# Fitting a minibinder to an NrtR winged helix domain

An arginine stood out among the alanines and leucines of one helix in the target, an NrtR DNA-binding winged helix domain-containing protein from Actinomycetes. The binder was a 73-residue miniprotein that met this surface with two helices.

Target sequence: MDELAFDHRTILTDALERARSLLEYTTLATAFCAATFTINDLQKVYEIVWGIPVDPRNFRRKVKNVSGFVEDTGHRRHSNGRPAILYRPGPAHAPHPAMLRTSNGL

Starting binder: MKRKIRKFRRLVRKANRALDRLEAYDEALEAREVYGLKVPLSMTEAEVRRVNQQLLGYLQQAIKTFKEIMAAQ

The two are predicted to dock like this:
């Protein structure tokens, strides 16, 4: 087995776990998006960092279950379908409950 | 191959530097908001957004470059 490949996998995994901690335990996750964003925009950030696809309905429920995480701006983004709600960061400093992935809560 | 490995290491270093700044900012926020301490914030909101977006970009590129390195073995 190639020691160099294991070393590089380790440094990537360590950086990813640090980013996962920010997404899961802080509301800085919204700063990965533009100043206003849809739930889909936010979901894509989590999918990149978690490295797995996430069910849109479950993700929307998780986001809405976190008090003060996001705020509806009253505006909508139009695309190839029904308009999507535009949000902005809410007032909470930390998500309660945390935005944990299904397998490991780090 | 050497160039891809150097690119990968550089991307991870940049990601780690961005993470250092974001973690320091979050610690200062926690100190102020949870513990009532008078500590300065290290970045403006605009700077935090920029650093977060840079971090996401560095991670995406590092993942891609890592996959390219692994595919070439």
């Amino acid at each position: 087995m190639d020691e160099l490949a294991f070393d590089h996998r380790t440094i990537l995994t360590d950086a990813l776990e640090r980013a996962r901690s920010l997404l899961e335990y802080t509301t800085l996750a919204t700063a990965f998006c533009a100043a206003t964003f849809t739930i889909n925009d936010l979901q894509k950030v989590y999918e990149i960092v978690w490295g797995i696809p996430v069910d849109p309905r479950n993700f929307r429920r998780k986001v809405k279950n976190v008090s003060g995480f996001v705020e509806d701006t009253g505006h909508r983004r139009h695309s190839n379908g029904r308009p999507a709600i535009l949000y902005r960061p809410g007032p909470a400093h930390a998500p309660h409950p945390a935005m944990l992935r299904t397998s490991n809560g780090l | 191959m050497k160039r891809k490995i150097r690119k990968f290491r550089r991307l991870v270093r940049k990601a780690n530097r961005a993470l250092d700044r974001l973690e320091a900012y979050d610690e200062a926020l926690e100190a102020r908001e949870v513990y009532g301490l008078k500590v300065p914030l290290s970045m403006t909101e605009a700077e935090v957004r920029r650093v977060n977006q840079q971090l996401l970009g560095y991670l995406q590129q590092a993942i891609k470059t890592f996959k390219e390195i692994m595919a070439a073995q």

All structures and binding effects described here were computed, and none was measured in a laboratory. Each variant was built from the best design so far, the incumbent, and compared with it.

## 1. L to A at position 19, R to S at position 49

Binder L19, in the first helix, lay against target A15, R18 and A19. Binder R49, in the second, touched target A34 and A35 and hydrogen-bonded to the backbone of C33 and A34. When both mutations were introduced, the prediction was much looser binding. The variant could not be placed reliably, and either shortened side chain may have been responsible.

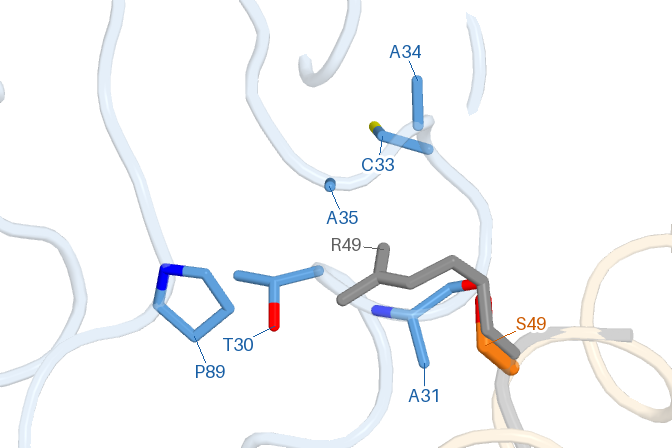
R to S at position 49 near target C33, A34 and A35, with the old side chain gray, the new one orange and target residues blue. Each close-up shows one of several predicted models, with close polar atoms joined by dashes; the text goes by what most predictions agree on, which may be fewer bonds.

## 2. R to K at position 49

Binder R49 reached the target's C33 to A35 loop. The binder bearing lysine was predicted to engage the target less tightly than the incumbent. Its placement was uncertain. Lysine kept the charge, so arginine's reach and multiple hydrogen-bond donors probably mattered.

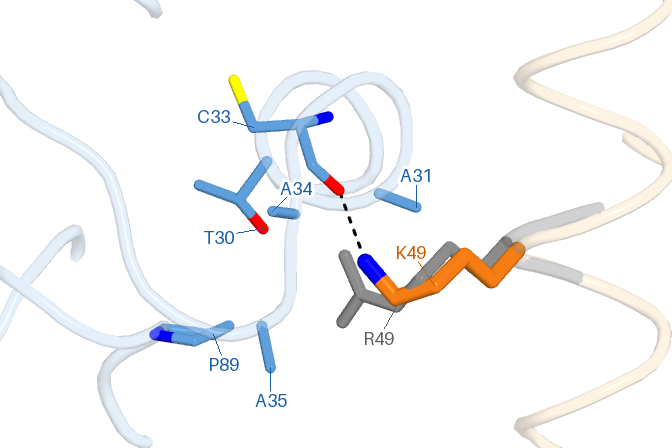
R to K at position 49 near target C33, A34 and A35.

## 3. V to F at position 48

Binder V48 only grazed target L28 and A31. Taken on its own, the mutation appeared to disfavor binding in the model. No dependable complex emerged, perhaps because the ring needed more room than this edge offered.

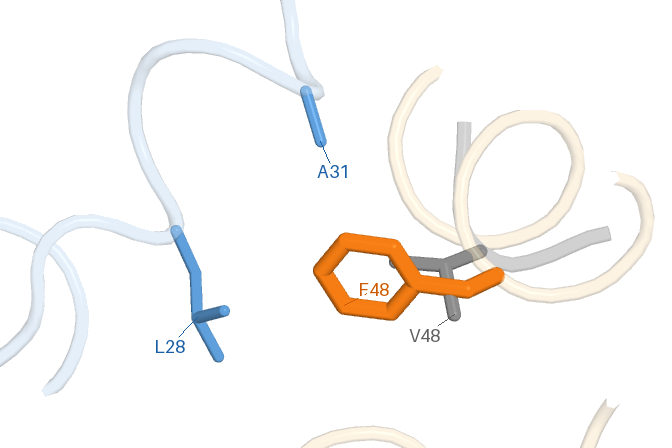
V to F at position 48 beside target L28 and A31.

## 4. D to R at position 26, R to P at position 49

Binder D26 touched target T26, while binder R49 held the loop backbone. With both mutations applied, predicted binding was reduced. The binding geometry was unresolved. Proline lacks hydrogen-bond donors and distorts helices, a plausible cause, though the charge reversal at 26 may have contributed.

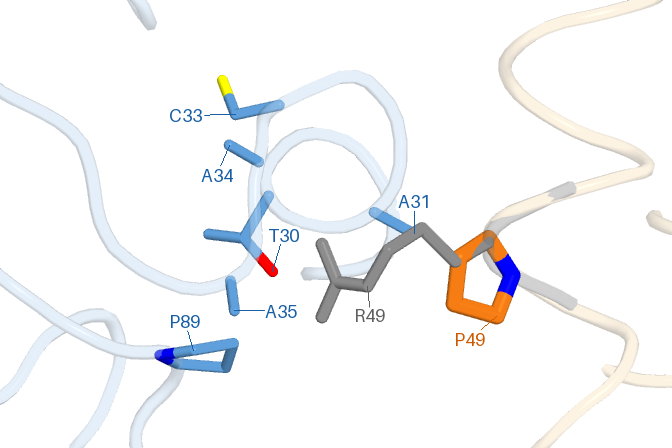
R to P at position 49 near target C33, A34 and A35.

## 5. Q to V at position 53

Binder Q53 hydrogen-bonded to the backbone of target C33. According to the structural model, valine decreased binding. The variant had no trustworthy placement, but a valine side chain cannot make that bond, which likely explained the loss.

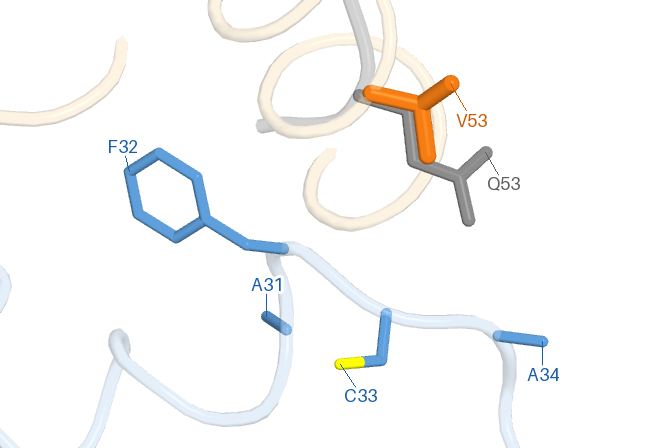
Q to V at position 53 near target F32 and C33.

## 6. R to K at position 9

Binder R9 rested against target H8 and hydrogen-bonded to it. Introducing lysine gave looser predicted binding. Its contacts could not be established, leaving the reason unclear.

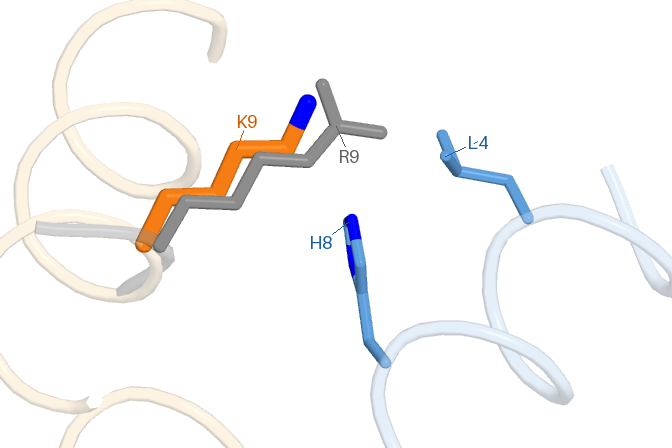
R to K at position 9 near target L4 and H8.

## 7. D to Q at position 26, I to L at position 69

Binder D26 touched target T26, and binder I69 had no persistent target contact. The binder bearing both mutations was predicted to engage the target more tightly, and became the incumbent. Q26 kept target T26 and added L28, while binder L69 stayed off the interface. A longer, uncharged side chain may have suited the target leucine, although neither mutation was tested alone.

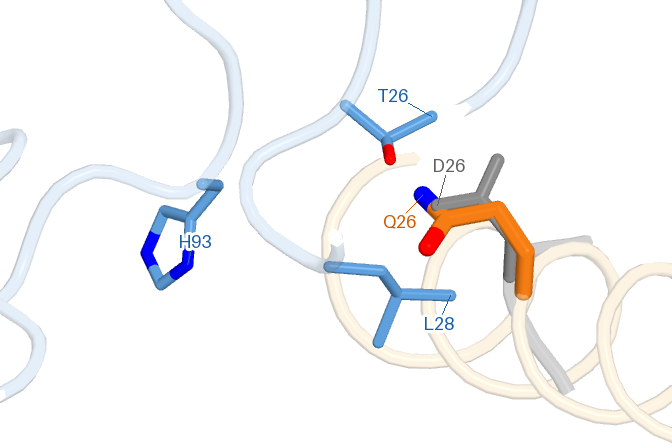
D to Q at position 26 beside target T26, L28 and H93.

## 8. I to L at position 5, L to F at position 19

Binder I5 brushed target H8, and binder L19 covered target A15, R18 and A19. Taken together, the mutations appeared to disfavor binding strongly in the model. No reliable arrangement was found. A ring may have been too bulky against the target helix, but the change at 5 could not be excluded.

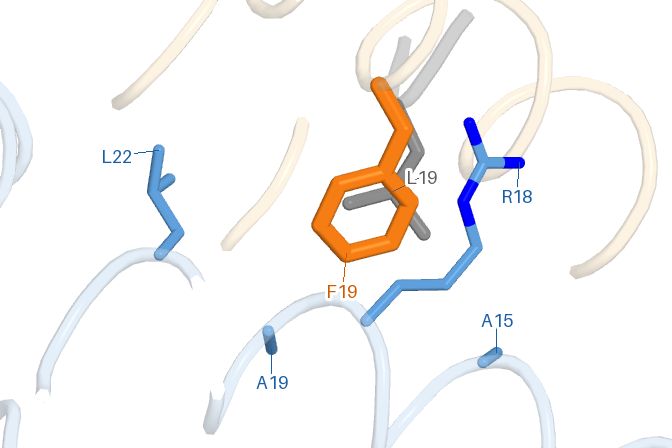
L to F at position 19 against target A15, R18 and A19.

## 9. L to N at position 19

Binder L19 occupied that same patch of target A15, R18 and A19. With asparagine applied alone, predicted binding was greatly reduced. The complex was poorly defined. Burying a polar amide against alanine methyl groups probably cost hydration without supplying hydrogen-bond partners.

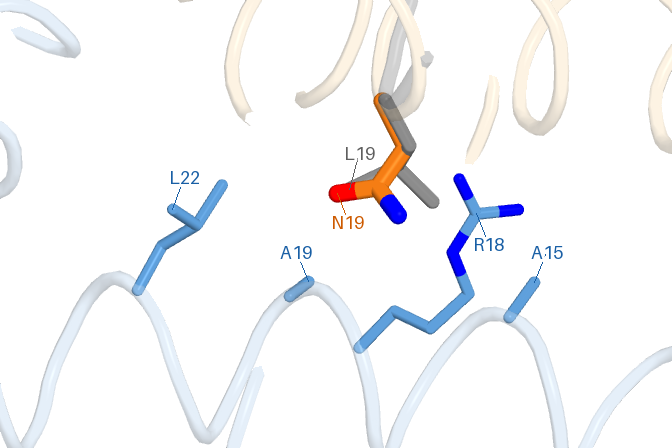
L to N at position 19, laid onto the earlier design's pose, with target A15, R18 and A19.

## 10. F to W at position 8, L to I at position 56

Binder F8 contacted target H8, I11 and L12, and binder L56 contacted target F32, V45 and I48. According to the structural model, the pair sharply decreased binding. The variant found no convincing fit. Both residues remained hydrophobic, suggesting that shape mattered at one or both sites.

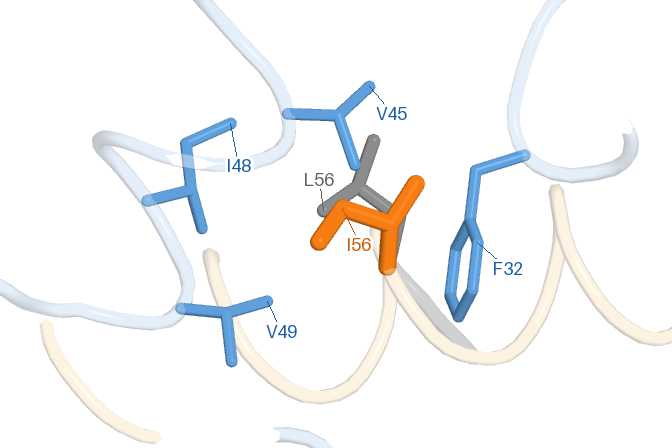
L to I at position 56 among target F32, V45 and I48.

## 11. R to F at position 9, E to Y at position 33

Binder R9 hydrogen-bonded to target H8, and binder E33 touched target H93. Introducing both aromatics gave roughly steady predicted binding, and the incumbent stayed. F9 lay against target I11 instead, while Y33 retained target H93. New nonpolar contact may have offset the lost bond, compensation that lysine at 9 perhaps lacked.

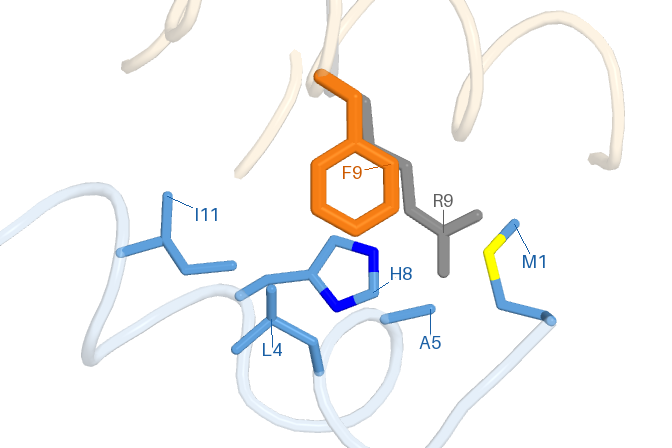
R to F at position 9 near target H8 and I11.

## 12. R to I at position 49, L to W at position 55

Binder R49 lay along target A34 and A35, and binder L55 met target F32. The binder bearing both mutations was predicted to engage the target far less tightly. Its position was undetermined. Losing arginine again may have hurt, as may crowding by tryptophan.

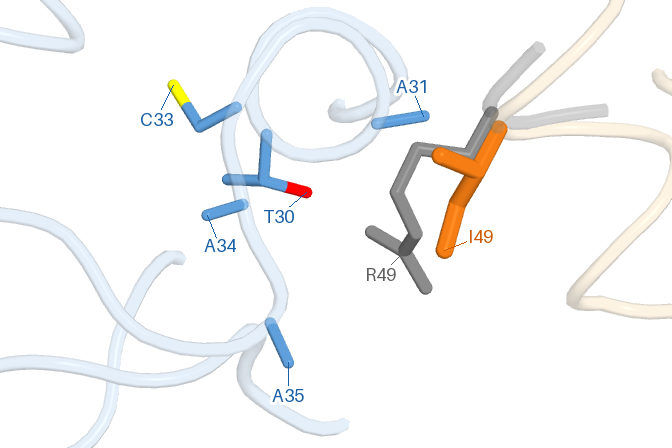
R to I at position 49 near target C33, A34 and A35.

## 13. Q to V at position 26

Binder Q26 touched target T26 and L28. Taken on its own, valine appeared to disfavor binding in the model. It kept both neighbors, so the contacts did not explain the decline. Glutamine's flexibility or better fit in a helix may have counted.

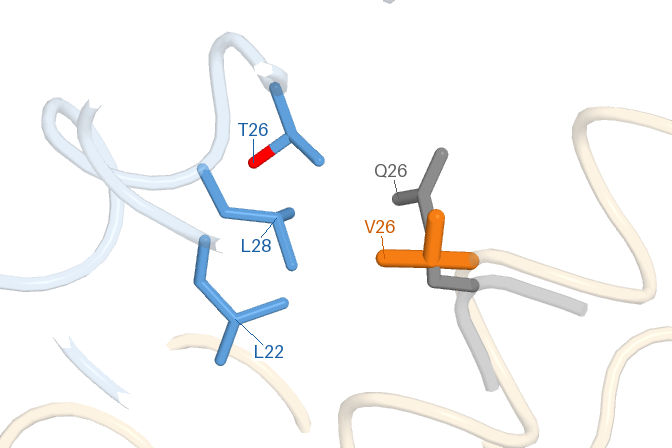
Q to V at position 26 beside target T26 and L28.

## 14. I to T at position 5

Binder I5 made only glancing contact with target H8. With threonine applied, predicted binding was enhanced, and this variant became the incumbent. T5 settled against target H8, while binder R9 ceased to rest on it. A smaller, more polar side chain may have suited the histidine better.

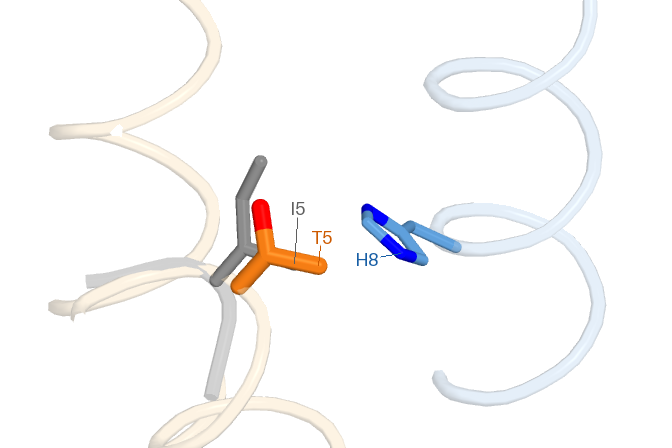
I to T at position 5 beside target H8.

## 15. L to A at position 55, L to F at position 56

Both binder leucines contacted target F32, and L56 also met target I48. According to the structural model, the mutations greatly decreased binding. A55 lost steady contact, while F56 kept its partners and added target V45. Elsewhere, binder E23, L29 and L59 gained target L22, H93 and A15, respectively, and binder R49 lost target A34. Those gains apparently could not repay a gap beside target F32 or a shifted fit.

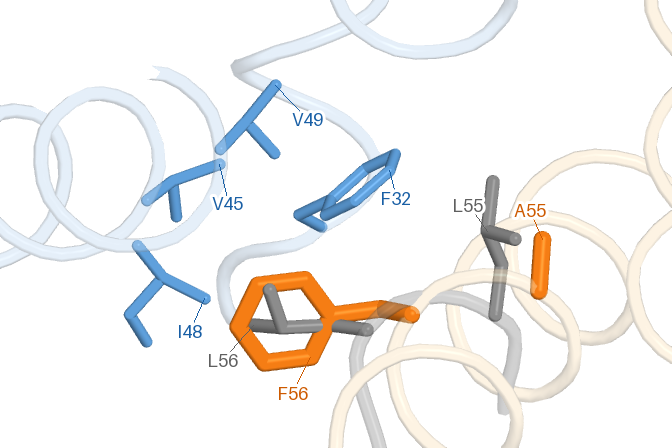
L to A at position 55 and L to F at position 56 near target F32, V45 and I48.

## 16. E to D at position 33

Binder E33 touched and hydrogen-bonded to target H93. Introducing aspartate gave essentially steady predicted binding, so the incumbent remained. D33 preserved both interactions, suggesting that this loop histidine tolerated a shorter partner.

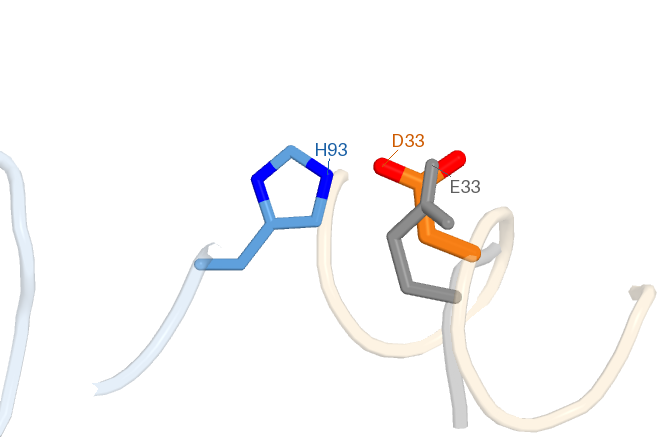
E to D at position 33 beside target H93.

## 17. L to R at position 22, Q to H at position 26

Binder L22 met target L22, and binder Q26 touched target T26 and L28. The binder bearing both mutations was predicted to engage the target much less tightly. No credible complex formed in the model. A charge pressed against leucine was a likely liability, though histidine's share was unknown.

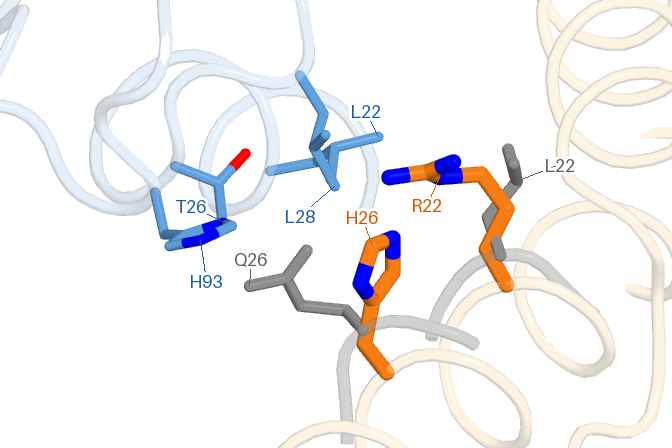
L to R at position 22 and Q to H at position 26 near target L22, T26 and L28.

## 18. A to R at position 18, N to A at position 52

Binder A18 had no lasting target contact, while binder N52 lay against target A31 and F32. Taken together, the mutations appeared to favor binding strongly in the model, giving a new incumbent. A52 kept both neighbors, and binder R18 stayed off the interface. Alanine plausibly removed a polar group from a nonpolar patch and steadied the helix, but an indirect contribution from arginine remained possible.

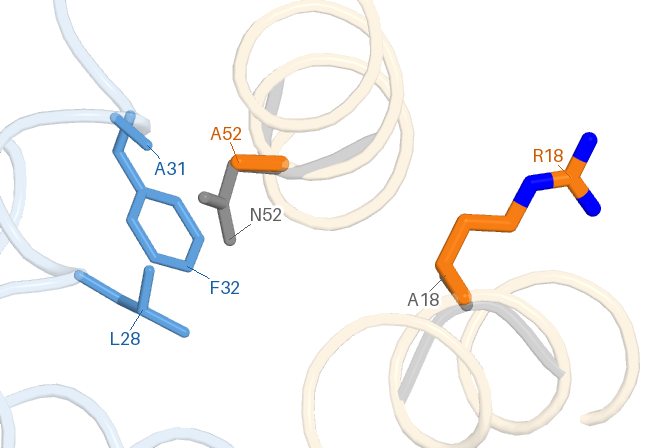
N to A at position 52 and A to R at position 18, with target L28, A31 and F32.

## 19. L to I at position 19, E to D at position 23

Binder L19 covered target A15, R18 and A19, and binder E23 formed a salt bridge with target R18. With both mutations applied, predicted binding was roughly maintained, and the incumbent stood. I19 lost target A19, but D23 kept the bridge. Binder L22 gained target L28, which binder Q26 exchanged for a hydrogen bond to the target H93 backbone. Conserving size and chemistry probably allowed this adjustment.

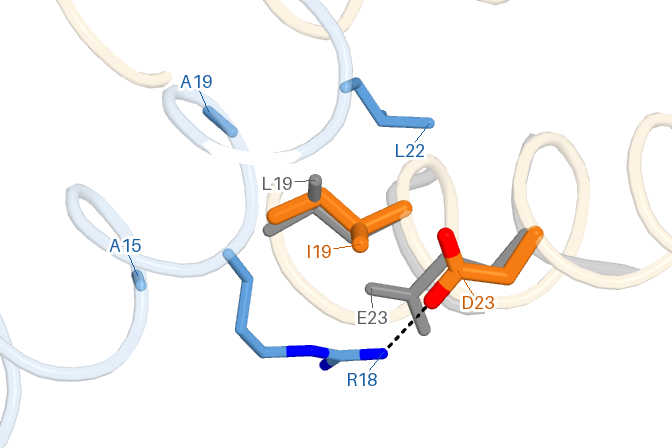
L to I at position 19 and E to D at position 23 near target A15, R18 and A19.

## The resulting design

Variant 18 was the overall best, carrying binder T5, R18, Q26, A52 and L69. Its interface was modelled with confidence, and its predicted binding far exceeded that of the starting design.

Final binder: MKRKTRKFRRLVRKANRRLDRLEAYQEALEAREVYGLKVPLSMTEAEVRRVAQQLLGYLQQAIKTFKELMAAQ

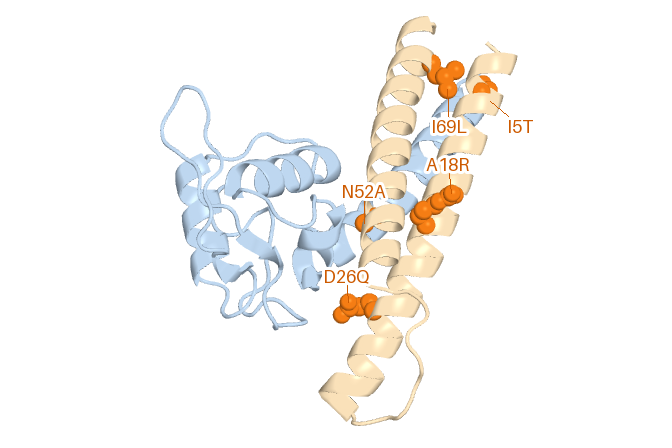
The final complex, with the target pale blue, the binder pale orange and side chains that differ from the start as orange spheres.

## What the target wanted

The predictions favored a closely fitted hydrophobic core: a leucine-sized aliphatic residue at binder position 19 against target A15, binder F8 against target I11 and L12, binder L22 against target L22, and binder L55 and L56 around target F32. Alanine at 52 beside that ring belonged to the best design, although its effect was never isolated.

Around the core, they favored binder R49 and Q53 bonding to the target's loop backbone, threonine at 5 beside target H8, and glutamine at 26. Binder D20 and E23 paired with target R18, the arginine in the helix. Position 33 appeared permissive.

The predictions argued against asparagine at 19, phenylalanine at 48, valine at 26 or 53, and lysine at 9 or 49. Paired mutations also cautioned, less conclusively, against burying charge, opening gaps or adding larger rings in the core.